Nanobody designs against dihydroneopterin aldolase from Nocardioides zeae

A leucine on one of the target's helices stood out at this site, within reach of all three of the nanobody's CDR loops. The target was 7,8-dihydroneopterin aldolase, a folate-pathway enzyme from Nocardioides zeae. All structures and binding effects here were computed rather than measured, and may be mistaken.

Target sequence: MTDELAVRGIECWAHHGVFPDERREGQRFVVDLVLGLDTAPAAASDDLHDTVDYGSLTMAVKAAVESDPVDLVETVVQRIADVVLLERRVEWVRVTLHKPDAPIPTTFTDVALTIERKRGPR

Starting nanobody: QVQLVESGGGLVQSGDSLRLSCTASGRTDLIVMMGWYRQAPGKRRELVADIVGTGSIEYADSVKGRFTISRDNTKDTVYLQMNSLKPEDTAVYYCNAKTASNLRDYWGKGTQVTVSS

Structure prediction before any mutation:
Amino acid sequence: MTDELAVRGIECWAHHGVFPDERREGQRFVVDLVLGLDTAPAAASDDLHDTVDYGSLTMAVKAAVESDPVDLVETVVQRIADVVLLERRVEWVRVTLHKPDAPIPTTFTDVALTIERKRGPR
Amino acid sequence: QVQLVESGGGLVQSGDSLRLSCTASGRTDLIVMMGWYRQAPGKRRELVADIVGTGSIEYADSVKGRFTISRDNTKDTVYLQMNSLKPEDTAVYYCNAKTASNLRDYWGKGTQVTVSS
Repeated sequence: MTDELAVRGIECWAHHGVFPDERREGQRFVVDLVLGLDTAPAAASDDLHDTVDYGSLTMAVKAAVESDPVDLVETVVQRIADVVLLERRVEWVRVTLHKPDAPIPTTFTDVALTIERKRGPR
Repeated sequence: QVQLVESGGGLVQSGDSLRLSCTASGRTDLIVMMGWYRQAPGKRRELVADIVGTGSIEYADSVKGRFTISRDNTKDTVYLQMNSLKPEDTAVYYCNAKTASNLRDYWGKGTQVTVSS
């Protein structure tokens, strides 16, 4: 069992989607992360190098979402996981990508995709 | 979209120190990882050291304890402090950066380091 660090509600504006209005105008995306890691080394040392710098990680995830538009949310969420797993201390990540303003012609609250990825071979 | 410029290479004696620097320009807001690679004549390019964000560092076994990578967050610059240099450290040293969207690699043109015995 690993300890968990969560970063929730990362607000992004991005142009992902298959429809021309999505690509031209963009829309809001929201990212939630849960990271599996071992917090004991950092708790013993009080040293940032012994843990994940969640500030820098948040900005990297935001940059990943806000760049290079793609068609599918599946592509975006995998990109986010790939960025998070550059941090060698992260054993696994759960990523939820929200697309609440998706252009669906009905009333709804949210479209969300959640994936979980663990560290694999480099 | 990202350009990398290395400096600090040169000719030194075995046991000496050198400090390499690499400054990034362009879409530096997209950079998630920076590092140093080297390539000796007739050999493949190999990792020397990298740094993810501001914290996670990896070194090649052959340089551990002798080389130190660091990053100046305010200047988009990564450094490689190379101590106790050996002739086998002779190579062209390349700066590398990865960007967020697809982990695309960007490379500098390289700087020669030559260590004479």

Numbering is sequential along each chain, with no antibody scheme applied. At the start, the target's Leu86 was touched by the binder's Val32 (CDR1), Val52 (CDR2) and Leu103 (CDR3). To one side, binder Asp50 and Glu58 formed salt bridges with target Arg88. To the other, binder Ser101 hydrogen-bonded to target Asp68 and Arg79. Each design was made from, and compared with, the best so far, called the reference. Edits always refer to the binder.

Design 1. L103M replaced the CDR3 leucine that rested on target Leu86. Predicted affinity was essentially unchanged, and the start remained the reference. Met103 kept that contact and reached target Asp82, while neighbouring loops traded some contacts for others. A flexible, nonpolar methionine could apparently do the leucine's job.

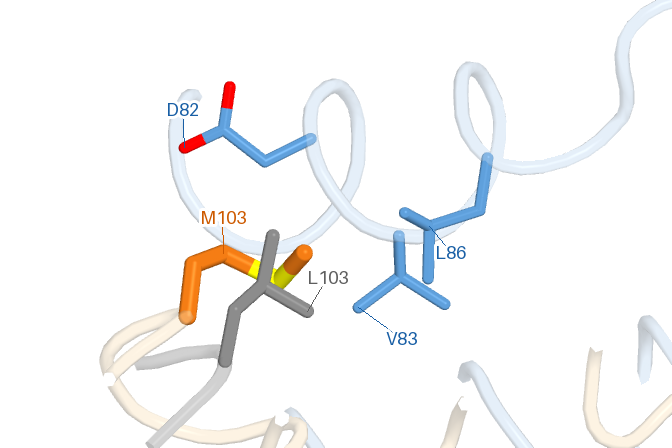
L103M is shown with target Asp82, Val83 and Leu86; in close-ups the old side chain is gray, the new one orange and target residues blue. In every panel, a dashed line is a polar contact in that particular model; only those that persist from model to model count as bonds in the text.

Design 2. L30V shortened a CDR1 residue that grazed target Ala63 and Ser67, and V52S replaced the CDR2 valine lying against target Leu86 and Glu87. The design scored far below the reference, and no reliable complex was predicted. Losing nonpolar cover for Leu86 was a plausible cause, though the edits could not be separated.

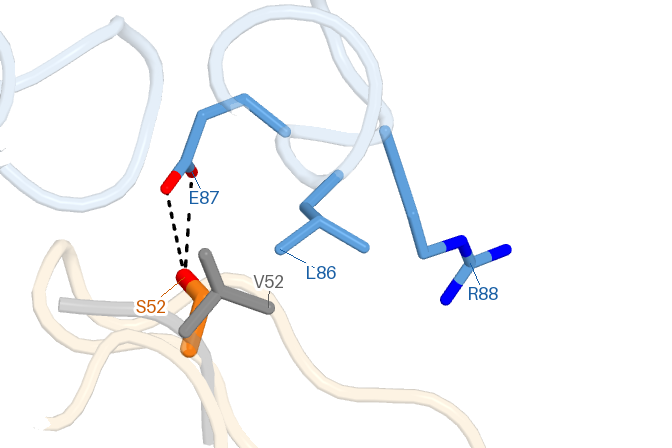
V52S is shown with target Leu86, Glu87 and Arg88.

Design 3. L103Y put tyrosine in place of the leucine touching target Leu86. The result was a large predicted loss, with the binder's placement left uncertain. Since methionine had been tolerated, the broad, rigid ring and its hydroxyl probably fitted poorly here.

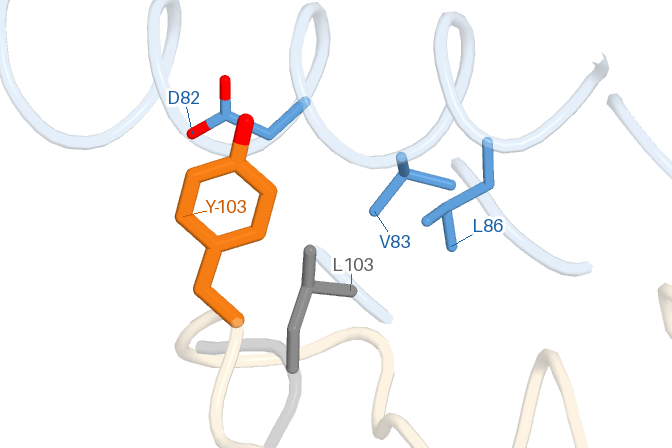
L103Y is shown with target Asp82, Val83 and Leu86.

Design 4. D50N, V52G, S56N and E58L all fell in CDR2. Binder Asp50 and Glu58 had paired with target Arg88, Val52 had touched Leu86 and Glu87, and binder Ser56 had hydrogen-bonded to Glu87. Predicted affinity decreased sharply, and no dependable binding mode emerged. Removing both negative charges along with the valine side chain likely cost too much at once.

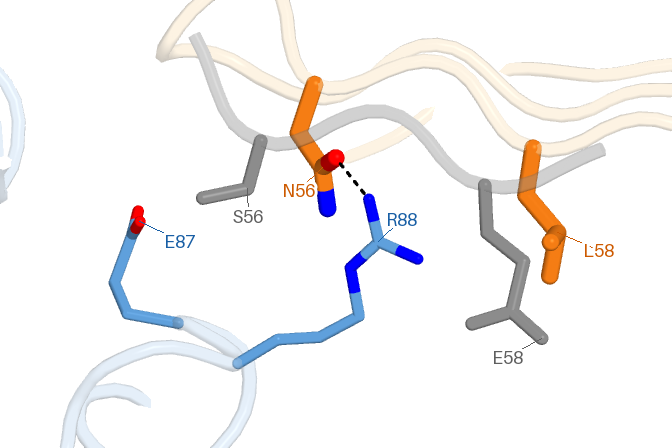
S56N and E58L are shown with target Glu87 and Arg88.

Design 5. G55Y added a ring in CDR2, where glycine made a backbone hydrogen bond to target His49. S101T added a methyl to the CDR3 serine bonded to target Asp68 and Arg79. The modelled interaction got stronger, and this became the reference. Tyr55 lay against target Leu48, His49 and Asp53, while Thr101 kept the serine's hydrogen bonds and also met target Ser67. Either added contact could have helped.

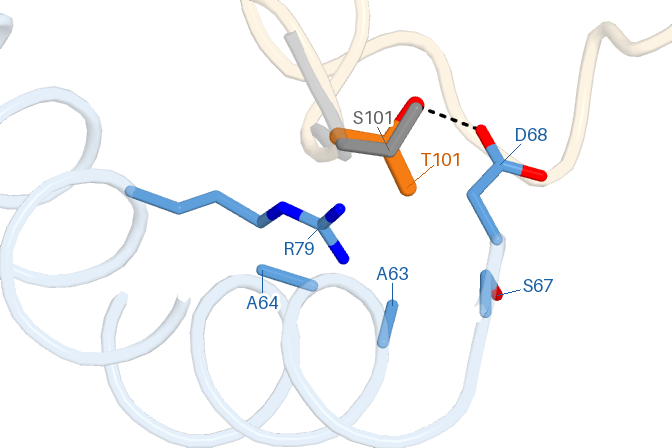
S101T is shown with target Ala63, Ala64, Ser67, Asp68 and Arg79.

Design 6. T54A trimmed a CDR2 threonine whose side chain and backbone both hydrogen-bonded to target Asp53. It scored level with the reference and was not kept. Ala54 retained the backbone bond, suggesting that the hydroxyl added little in this pose.

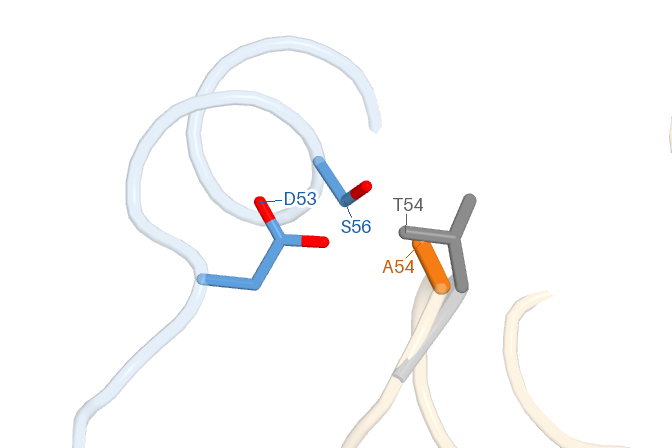
T54A is shown with target Asp53 and Ser56.

Design 7. V52S and L103H made polar substitutions at two residues touching target Leu86; the valine had also met Glu87, and the leucine Asp82. The pair was predicted to bind far worse. Ser52 hydrogen-bonded to Glu87, but His103 held no lasting contact, and binder Thr101 stopped packing against target Ser67 and Arg79. The new hydrogen bond was probably a poor exchange for burying Leu86.

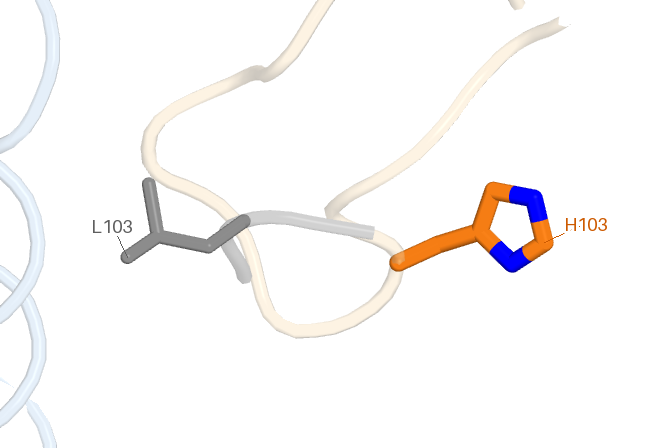
L103H is shown with the old binder laid onto the new pose, and no target residue close enough to draw.

Design 8. L30D, V52N, T54S and T101R spanned all three loops. Binder Leu30 had touched target Ala63, Val52 had met Leu86 and Glu87, Thr54 had bonded to Asp53, and Thr101 had engaged Ser67, Asp68 and Arg79. Predicted affinity decreased greatly. Binder Asp30, Asn52 and Arg101 only brushed their partners, while Ser54 kept just the backbone bond. Arginine made no salt bridge with Asp68, perhaps because it was too long or was repelled by Arg79.

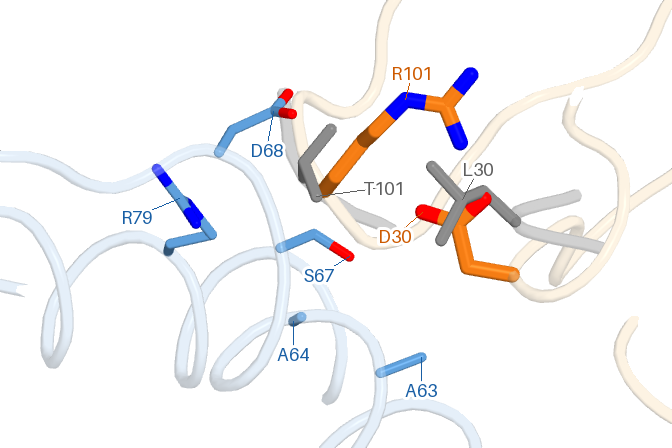
T101R and L30D are shown with target Ala63, Ala64, Ser67, Asp68 and Arg79.

Design 9. The edits were V32G, S56G, T101A and L103I. Binder Val32 had touched target Ala60 and Leu86, binder Ser56 had bonded to Glu87, Thr101 had engaged Ser67, Asp68 and Arg79, and Leu103 had met Asp82 and Leu86. The modelled interaction got weaker. Both glycines made only faint contact, Ile103 made none consistently, and Ala101 moved to target Asp82 and Leu85, forming a backbone bond with Asp82. Without the hydroxyl that held Asp68, CDR3 may have been free to slide.

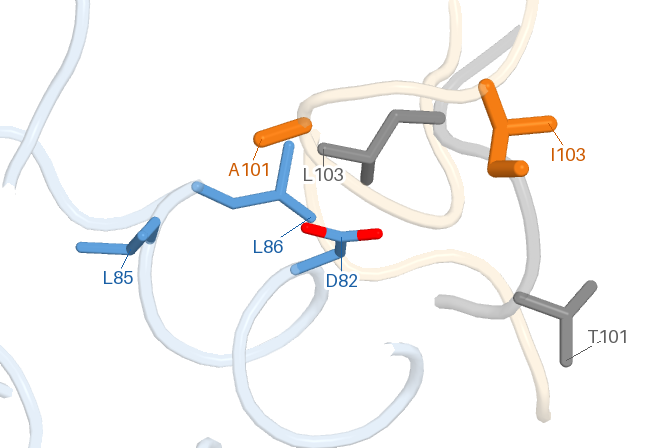
T101A and L103I are shown with target Asp82, Leu85 and Leu86, the old binder laid onto the new pose.

Design 10. Y55R replaced the tyrosine lying on target Leu48, His49 and Asp53, and A100F enlarged the CDR3 alanine facing target Ala64. A large predicted loss followed, with no trustworthy pose. Phenylalanine may have been too big for a close approach to the helix, but the arginine could also have contributed.

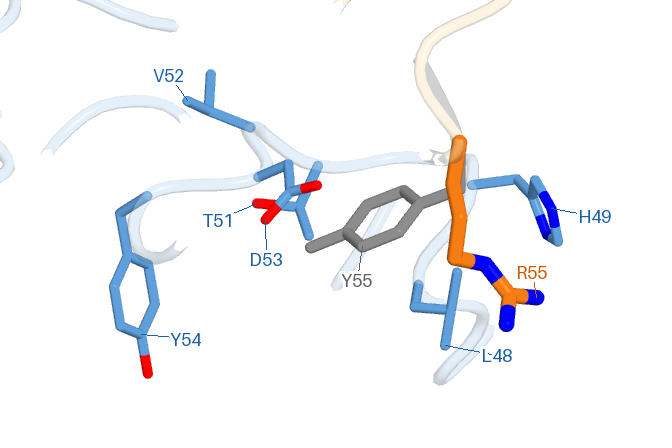
Y55R is shown on the earlier design's pose, with target Leu48, His49, Thr51, Val52, Asp53 and Tyr54.

Design 11. V52I and L103F enlarged two nonpolar residues, the first touching target Leu86 and Glu87, the second Asp82 and Leu86. This design scored below the reference. Ile52 kept the valine's partners, but Phe103 touched only Asp82, and binder Thr54 lost its bonds to target Asp53. A new salt bridge from binder Arg27 to target Asp68 did not compensate. As with tyrosine, a ring at 103 seemed ill suited to Leu86.

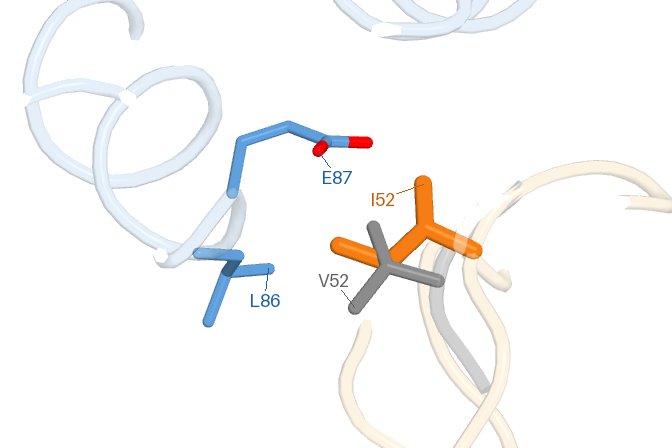
V52I is shown with target Leu86 and Glu87.

Design 12. V32I, T54G, K98L and T101I came together. Binder Val32 had touched target Ala60 and Leu86, Thr54 had bonded to Asp53, Lys98 in CDR3 had grazed Leu86, and Thr101 had engaged Ser67, Asp68 and Arg79. The modelled interaction got much weaker. Ile32 reached target Ser56, Leu98 settled on Leu86 and Gly54 kept the backbone bond, but Ile101 lost its hydrogen bonds to Asp68 and Arg79. That loss may have outweighed the extra packing.

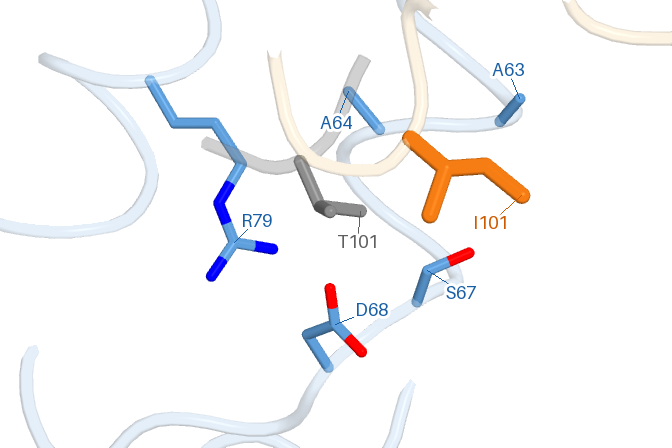
T101I is shown with target Ala63, Ala64, Ser67, Asp68 and Arg79.

Design 13. I57T changed a CDR2 isoleucine with no consistent target contact. Predicted affinity decreased. Thr57 skimmed target His49 and Arg89, and binder Tyr55 and Ser56 gained hydrogen bonds, while Thr101 stopped packing against target Arg79. These mixed changes did not clearly explain the result.

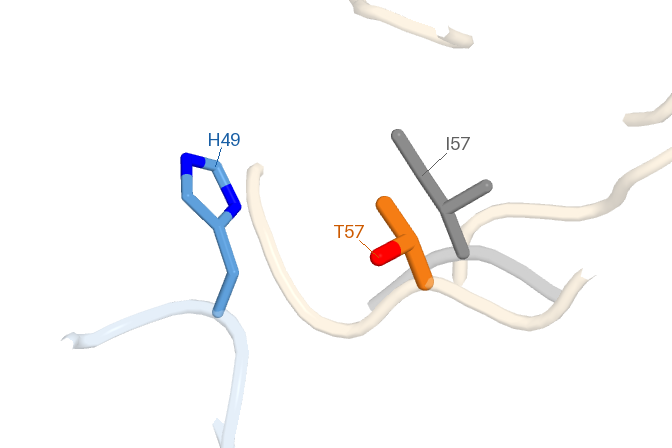
I57T is shown with target His49.

Design 14. E58D shortened the CDR2 glutamate, which in this reference rested against target Arg88 without a salt bridge. There was no appreciable predicted gain or loss, so the reference stood. Asp58 kept the contact and formed a salt bridge, yet either acid appeared to serve about equally well.

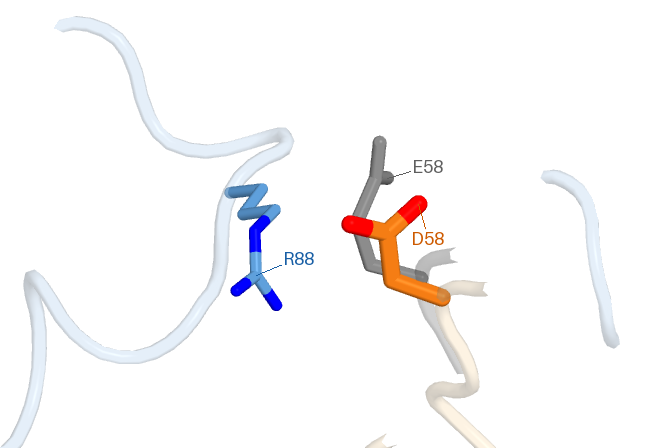
E58D is shown with target Arg88.

Design 15. G53V, E58D, N102G and D105E were combined. Binder Gly53 in CDR2 had grazed target Asp53 and Ser56, Glu58 had touched Arg88, and Asn102 and Asp105 in CDR3 had no regular partners. Predicted affinity increased, and all four edits entered the reference. Asp58 paired with Arg88, Val53 and Gly102 made only light contact, and Glu105 stayed clear. Binder Thr54 now lay against target Ser56 and Leu57, and Arg27 bonded to target Ser67, though some other contacts lapsed. E58D alone had been neutral, so a resettling of the loops was a plausible explanation.

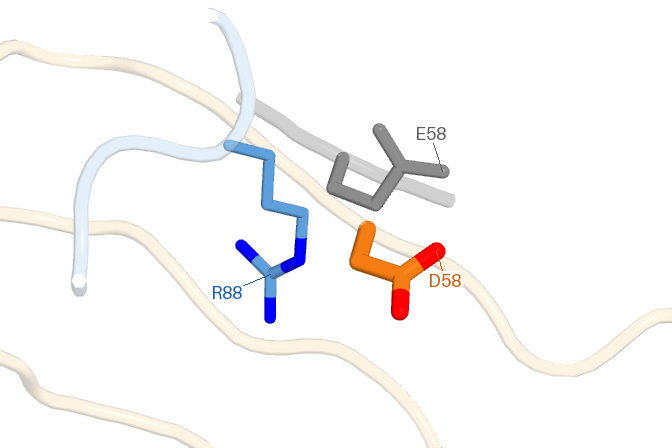
E58D is shown beside target Arg88.

Design 16. Y55G restored the original glycine in place of a tyrosine that by now only brushed target Asp53 and Ser56. This was predicted to bind better and became the reference. Gly55 had no lasting contact, so the cause was unclear. With the ring's earlier packing gone, glycine's backbone freedom may have suited the loop better.

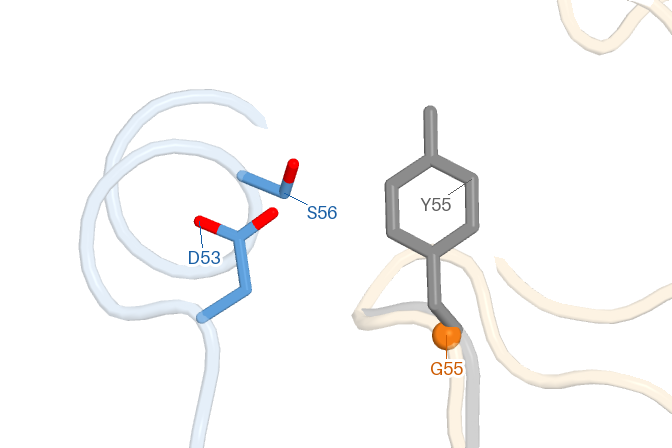
Y55G is shown with target Asp53 and Ser56.

Design 17. The edits were L30F, V53D, I57E and T101V. Binder Leu30 had touched target Ala63 and Ser67, Val53 had grazed Ser56 and Ala60, and Ile57 had grazed Arg88. Thr101 had met Ala64, Ser67 and Arg79 and bonded to Asp68. The design scored far below the reference and gave no credible complex. Valine lacks threonine's hydroxyl, but the added ring or charges could equally have been responsible.

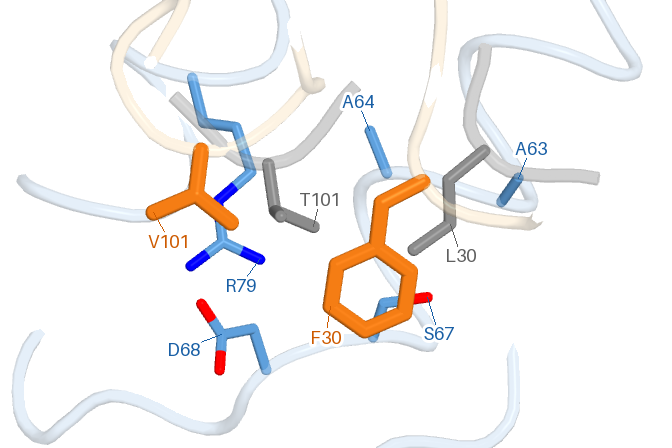
T101V and L30F are shown with target Ala63, Ala64, Ser67, Asp68 and Arg79.

Design 18. V53L lengthened the valine near target Ser56 and Ala60, and T101Y replaced the threonine nestled among target Ala64, Ser67, Asp68 and Arg79. The pair brought a large predicted loss. Leu53 reached Ala60, and Tyr101 still bonded to Asp68 and touched Arg79, but it left Ala64 and Ser67, and binder Leu30 came off Ala63. The larger side chains may have propped the binder away from the helix.

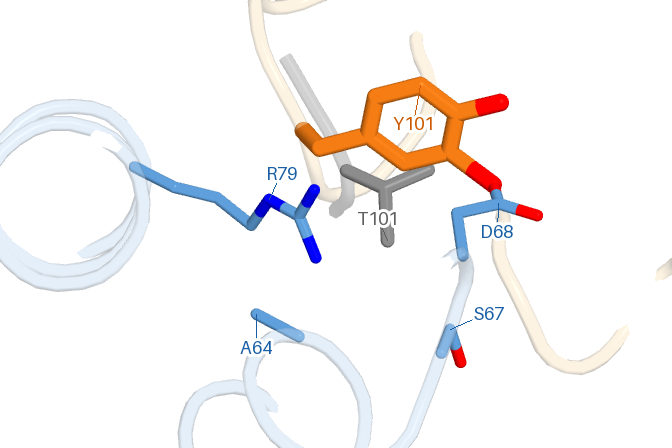
T101Y is shown with target Ala64, Ser67, Asp68 and Arg79.

Design 16 was the best overall. It differed from the start by G53V, E58D, S101T, N102G and D105E, and was predicted to bind far better, with a confidently modelled interface.

Final nanobody: QVQLVESGGGLVQSGDSLRLSCTASGRTDLIVMMGWYRQAPGKRRELVADIVVTGSIDYADSVKGRFTISRDNTKDTVYLQMNSLKPEDTAVYYCNAKTATGLREYWGKGTQVTVSS

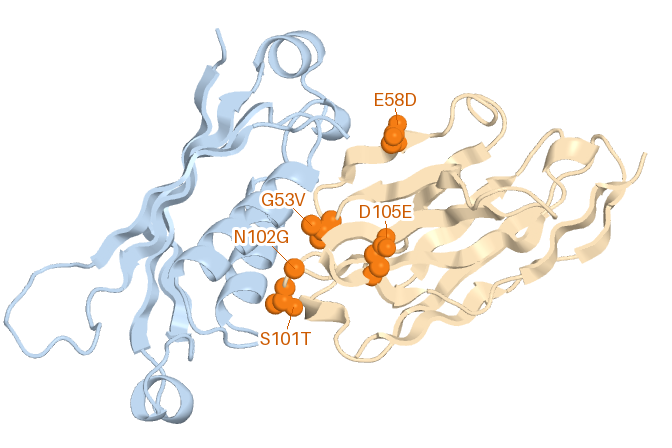
The whole final complex is shown with the target pale blue, the binder pale orange and side chains that differ from the start as orange spheres.

The predictions favored aliphatic cover for target Leu86, supplied in the end by binder Val32, Met33, Val52 and Leu103. Methionine also served at 103, whereas designs with a ring or isoleucine there, or with a polar residue at 52, scored lower. Target Asp68 was best met by a small hydroxyl-bearing residue at binder position 101, with threonine also fitting against Ala64, Ser67 and Arg79. Designs with larger or nonpolar residues there all scored lower, although each carried other edits.

Binder Leu30 and Ala100 gave a close nonpolar fit to target Ala63 and Ala64. Acids at binder positions 50 and 58 suited target Arg88, with Asp50 holding the final salt bridge. Hydrogen bonds from binder Arg27 to target Ser67, Thr54 to Glu87 and framework Lys75 to target Ser56 completed the edge. Overall, the predictions favored compact side chains, including glycine at binder position 55, and argued against adding bulk along the helices or trading Leu86 packing for polar contacts.